Designing a nanobody against UPF0251 protein C0613_03205

Target, bacterial UPF0251 protein C0613_03205: MPRPKKKRCCKGTFAGKAFKPTQIPMDELTKTNLFDDEVEALRLCDVEGHTQEQAGRLMGVSRGTVQRILTSARKKTASAIVHGEALILTDS

Starting nanobody, numbered sequentially along its chain: QVQLQESGGGLVQAGGSLRLSCAASGNTSGIAAMGWYRQAPGKEREFVAGIFRSRIDYADSVKGRFTISRDNAKNTVYLQMNSLKPEDTAVYYCAAYKSLTRSQYWGQGTQVTVSS

Predicted complex (target, then binder):
């Protein structure tokens, strides 16, 4: 009777693709999805130092759309740190 | 390597329509984005429309007139261009992006000319 929709099944699904506080089980955490475009905008702009215009050119979106995506991504990331939430990296 | 081939450009009267196609071939796995840019003589290349994963975006100047779509089975992206204006005259370029390698690929471009 191993699995019963237990955390093992869900943990396996999120292993290596979620960030969370260590001492609280996933099912007790507020979860926030960080989508592929948000991760890409963070990578290009905040990790690799591209301008929002350059990132838009690569991603095939306008600079204004990069700005909106990045604002959302930064807020989600900061909120997870400040409030102890889980970030779930979601493939779209 | 990814090769991009645009087609569908030409001469059209103001108010008319054109449909551009861009077929990707070669090592197409991992393409995260495809889109269209344009360059008028003496101007910088500008974003027109694009698809990143499931997100579609348009430049403000073409919203409501242009529609981007794709056929994943054919690795092809289309740009339906309606209500064309002389200001839309440009060379239209297709671009593709692989996020894993941060590699960008460009087509050779197709001329769109809108006469008044």

All structures and binding outcomes here are computed predictions, and none has been measured.

1. What does R53S/S99A/R102M do to the starting nanobody? R53 in CDR2 forms a salt bridge with target D36. In CDR3, S99 grazes target E40 and R43, while R102 pairs with target E48 but lies close to the like-charged R43. Result: predicted affinity increases, and this mutant becomes the incumbent, the best design so far. S53 hydrogen-bonds to target D36 and S92, the A99 backbone hydrogen-bonds to R43, and M102 packs against R43, L44 and E48. Relief of charge repulsion may help, though no single change can take the credit.

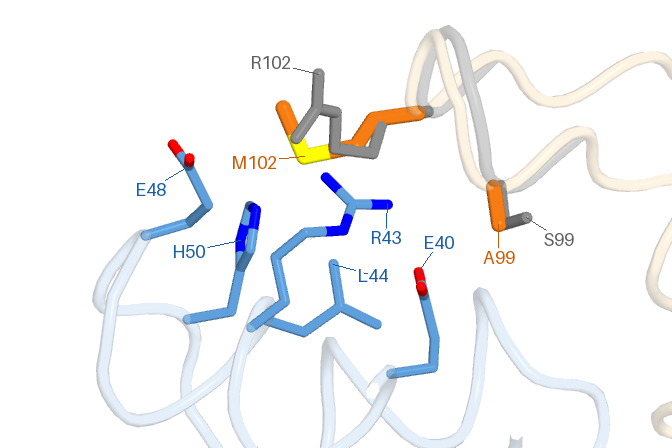
R102M and S99A beside target E40, R43, L44 and E48, with old side chains gray, new ones orange and target residues blue. Here and below, any dashes link polar atoms that lie close in one sampled model; the text goes by what most predictions agree on, which may be fewer bonds.

2. How does S53T/Y97E/A99V compare? S53 and A99 make the hydrogen bonds just described, and Y97 in CDR3 hydrogen-bonds to target E40 while packing against it and L58. Result: computed binding drops sharply, with no reliable pose. A plausible cause is Y97E, which removes an aromatic ring and would bring a negative charge near the acidic E40.

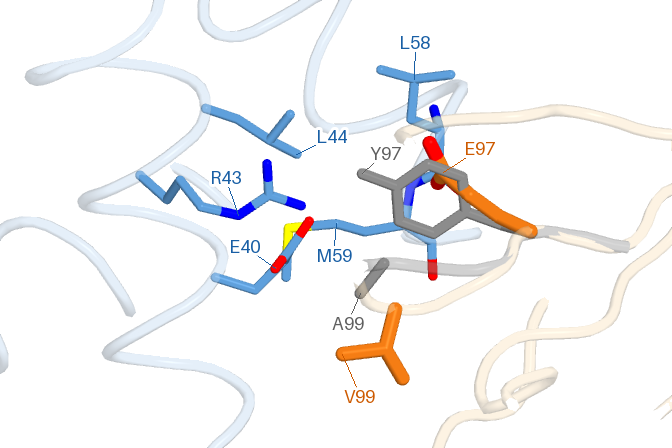
Y97E and A99V overlaid on the incumbent's pose, with target E40, R43 and L58.

3. What about G50N/S53K in CDR2? G50 barely reaches target G60, and S53 bonds to target D36 and S92. Result: the mutant ranks far lower, and its placement is uncertain. Lysine should complement the charge of D36, so a lack of room for asparagine at 50 is a reasonable, unproven suspicion.

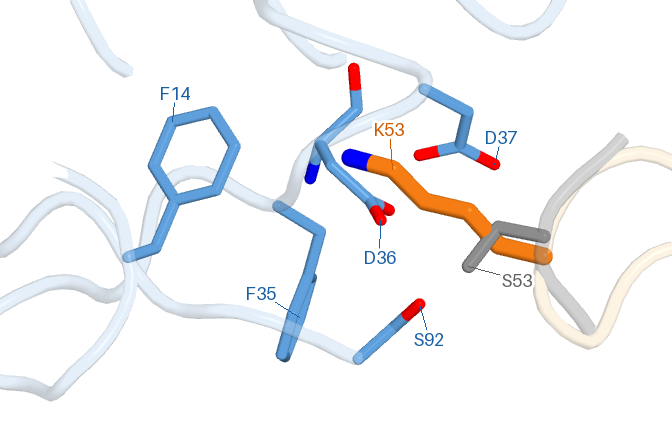
S53K overlaid on the incumbent's pose, near target D36, D37 and S92.

4. What happens with S53R/M102I? Serine's hydrogen bonds to target D36 and S92 are at stake, as is methionine's packing against target R43, L44 and E48. Result: the modelled interface improves, and both changes are carried forward. R53 regains its salt bridge with D36, and I102 touches the same residues as methionine did. The gain could come from the charge pair, from a less flexible hydrophobic side chain at 102, or from both.

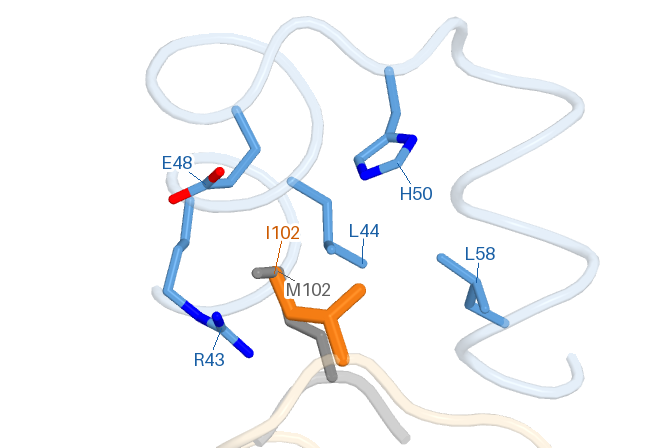
M102I among target R43, L44, E48 and L58.

5. How does S54V/A99K/I102W fare? S54 in CDR2 hydrogen-bonds to target S92, the A99 backbone bonds to target R43, and I102 rests on R43, L44 and E48. Result: the calculation strongly disfavors it and finds no dependable pose. Valine lacks serine's hydroxyl, lysine may be repelled by R43, and tryptophan may be too large, so the blame cannot be assigned.

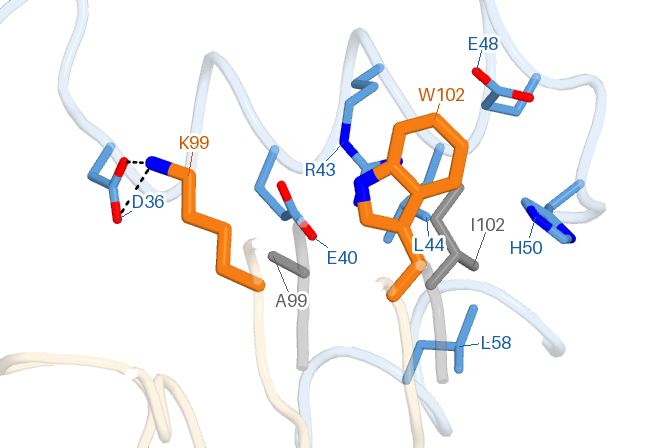
I102W and A99K with target E40, R43, L44 and E48.

6. What follows from L100R/Q104L in CDR3? L100 only brushes target R43, whereas Q104 hydrogen-bonds to the backbone of target R57 and packs against L58. Result: computed binding goes up, making this the new incumbent. L104 gives up the hydrogen bond but stays against L58, which the binder's I102 now reaches too. Better hydrophobic cover of that leucine is a likely benefit. R100 remains marginal to the interface, and its contacts do not reveal what it contributes.

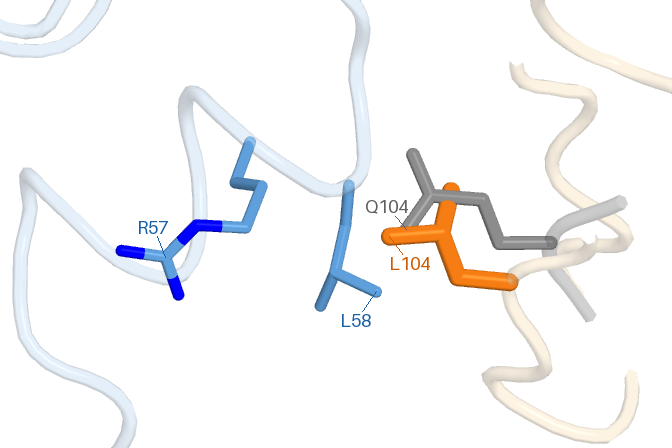
Q104L next to target R57 and L58.

7. What is the effect of A33V/I51Q/F52Y? A33 in CDR1 packs against target M59. In CDR2, I51 skims target M59 and G60, and F52 lies against D36, D37, E40 and M59. Result: predicted affinity decreases greatly, and no trustworthy complex emerges. The added bulk at 33 and 52 may crowd M59, while glutamine could disturb the binder's own packing at 51.

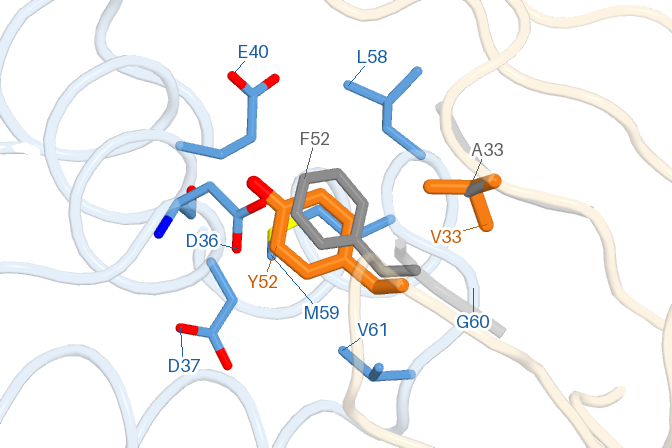
F52Y and A33V overlaid on the incumbent's pose, with target D36, D37, E40 and M59.

8. And if F52Y is paired differently, as F52Y/R53V? F52 spans target D36, D37, E40 and M59, and R53 supplies the salt bridge to D36. Result: the modelled interface deteriorates severely, leaving the pose unresolved. Valine cannot make the salt bridge, but serine at 53 was accommodated without one. That casts suspicion on the tyrosine hydroxyl, although F52Y is not tested alone.

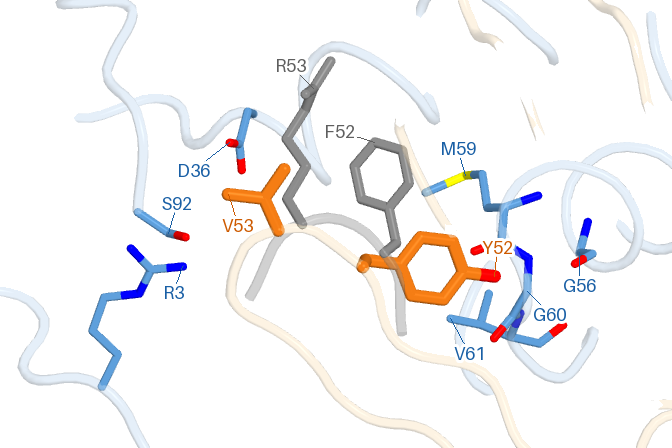
F52Y and R53V overlaid on the incumbent's pose, with target D36, M59 and S92.

9. Where does S54D/R55S lead? S54 bonds to target S92, and its CDR2 neighbor R55 forms a salt bridge with target D37 and packs against T65 and I69. Result: the mutant ranks lower than the incumbent. D54 makes no lasting contact, and S55 hardly reaches D37. The loop probably suffers from losing arginine's reach and charge while gaining a negative charge near an acidic patch.

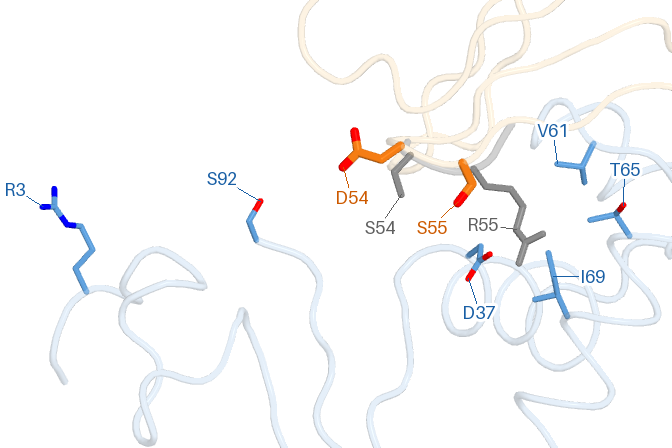
R55S and S54D with target D37, T65, I69 and S92.

10. What does G50A/D57H/Y97I do? G50 sits at the edge of contact with target G60. D57 in CDR2 packs against target V61 and T65 and hydrogen-bonds to T65 and to both the backbone and side chain of S62. Y97 now bonds to target R43 as well as E40, and packs against E40 and L58. Result: computed binding goes down steeply, and the pose shifts. A50 grazes target G60 and V61, H57 bonds to D37 and packs against V61, T65 and I69, and I97 lies on L58 and G60. The binder's R55 gains packing against target F35 and D37, but A33 leaves M59, framework Y37 loses its bond to the target's R57 backbone, and R53 loses its salt bridge. The new contacts apparently cannot replace the polar network that positioned the binder.

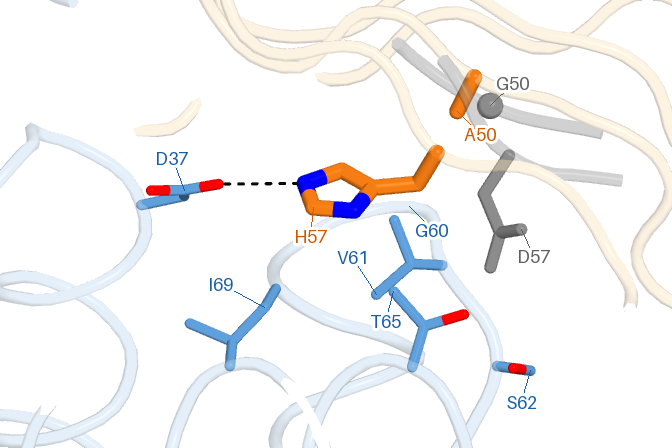
D57H and G50A with target D37, G60, V61, S62 and T65.

11. How does A33V/D57S rank? A33 contacts target M59, and D57 hydrogen-bonds to target S62 and T65. Result: it falls far below the incumbent, with no convincing pose. Serine is polar but may be too short to reproduce aspartate's bonds, and valine may crowd M59.

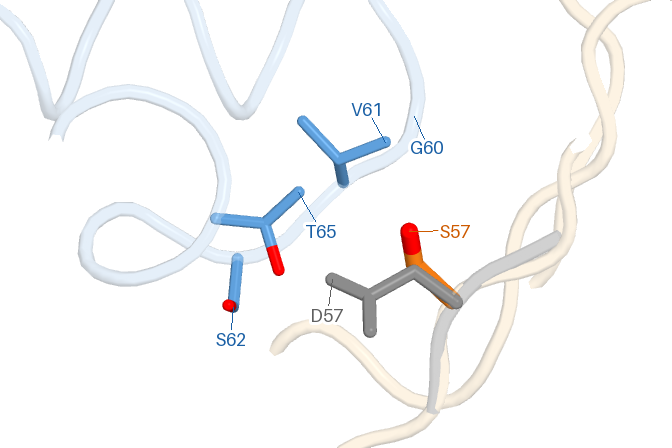
D57S overlaid on the incumbent's pose, with target V61, S62 and T65.

12. What if side chains are removed, as in A33G/R53G? The A33 methyl group meets target M59, and R53 pairs with target D36. Result: predicted affinity decreases. Neither glycine holds a steady contact, and the binder's Y97 loses its bond to target R43. Lost contacts and looser loops could both contribute.

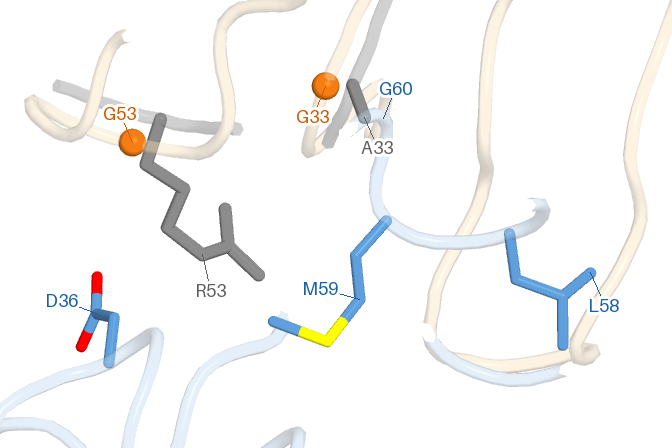
R53G and A33G with target D36 and M59.

13. What comes of F52I/I102L, which keeps both positions hydrophobic? F52 covers target D36, D37, E40 and M59, while I102 covers target R43, L44, E48 and L58. Result: the mutant is heavily disfavored and cannot be placed with confidence. Side-chain shape seems to matter at one or both sites, beyond simple hydrophobicity.

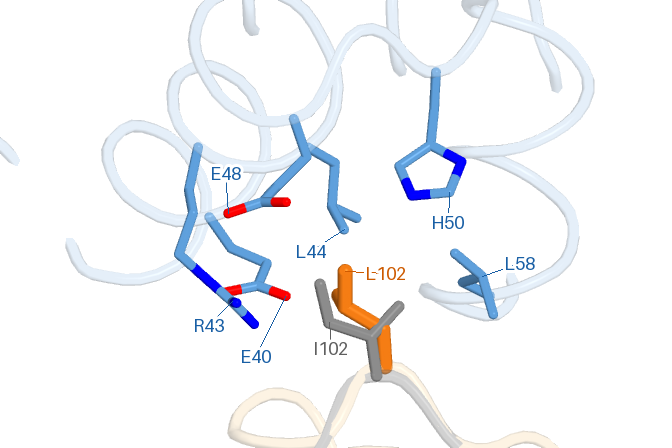
I102L overlaid on the incumbent's pose, with target R43, L44, E48 and L58.

14. How about G50M/F52L? G50 has only a glancing contact with target G60, next to where F52 meets target M59 and the acidic residues. Result: computed binding falls a long way, without a credible pose. Leucine lacks the flat ring, and methionine may not fit at 50. Every replacement of G50 so far accompanies a large loss, though always alongside other changes.

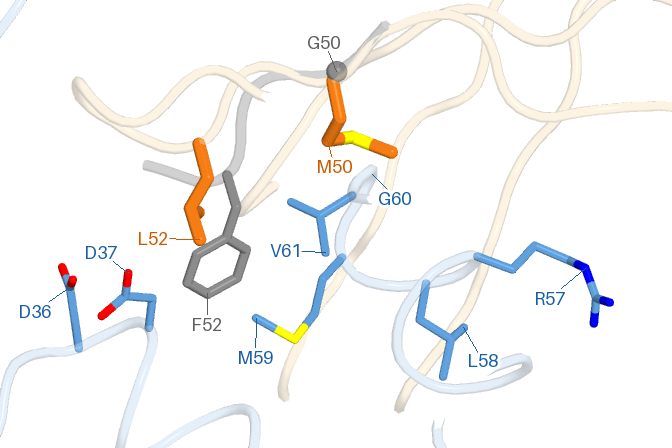
F52L and G50M overlaid on the incumbent's pose, with target D37, M59, G60 and V61.

15. What happens with S54R/I102L? S54 holds its hydrogen bond to target S92, and I102 packs against target R43, L44, E48 and L58. Result: the modelled interface deteriorates. R54 scarcely meets S92, and L102 keeps R43 and E48 but loses both target leucines, suggesting that isoleucine's branching fits better. Because a pose survives here, F52I is the likelier cause of the larger loss in mutant 13.

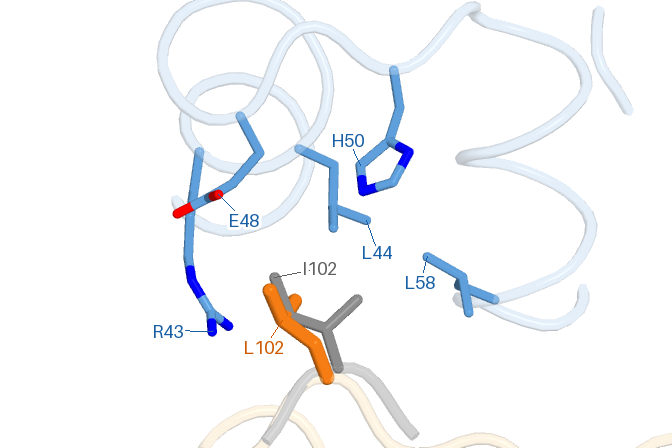
I102L beside target R43, L44, E48 and L58.

16. What does I51Y/Y97F/A99E bring? I51 lightly touches target M59 and G60, Y97 bonds to target E40 and R43, and the A99 backbone bonds to R43. Result: predicted affinity decreases sharply, and the pose is in doubt. Phenylalanine keeps the ring but lacks the hydrogen-bonding hydroxyl. Glutamate near target E40, or bulk at 51, could also be responsible.

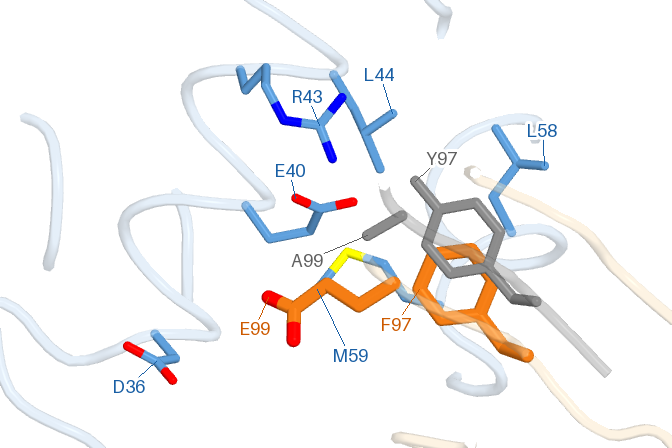
Y97F and A99E overlaid on the incumbent's pose, with target E40, R43 and L58.

The best design overall is mutant 6, which differs from the start by S99A/L100R/R102I/Q104L, all in CDR3. It ranks far higher than the starting nanobody, and its predicted interface is moderately confident.

Final design: QVQLQESGGGLVQAGGSLRLSCAASGNTSGIAAMGWYRQAPGKEREFVAGIFRSRIDYADSVKGRFTISRDNAKNTVYLQMNSLKPEDTAVYYCAAYKARTISLYWGQGTQVTVSS

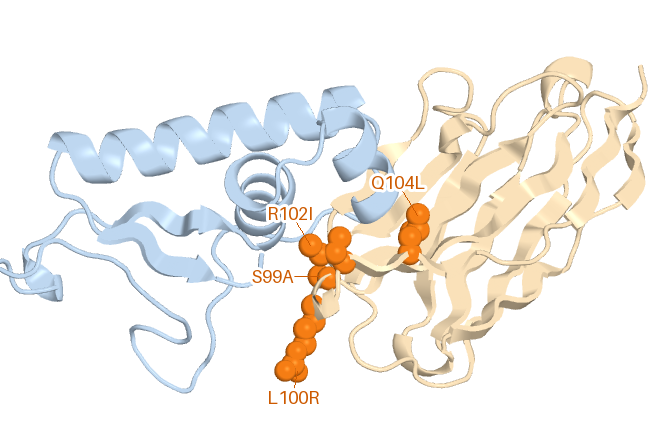
The whole final complex, with the target pale blue, the binder pale orange and side chains that differ from the start shown as orange spheres.

What does this target want from a binder? In CDR2, the predictions favor F52 against target M59 and the nearby acidic residues, arginines at 53 and 55 for target D36 and D37, S54 for target S92, and D57 for target S62 and T65. Small residues, A33 and G50, appear to suit the space beside target M59 and G60. The framework also takes part, with Y37 on target R57 and F47 on target G60, V61 and S62, though neither is varied.

In CDR3, the predictions favor Y97 bonding to target E40 and R43, a small A99 whose backbone meets R43, and the aliphatic I102 and L104 over the patch formed by target L44 and L58. They argue against added bulk at 33 and 50, replacing F52, removing the hydrogen-bonding groups at 57 and 97, and placing acidic residues near the target's own. Since every mutant combines changes, these preferences for individual positions remain inferences.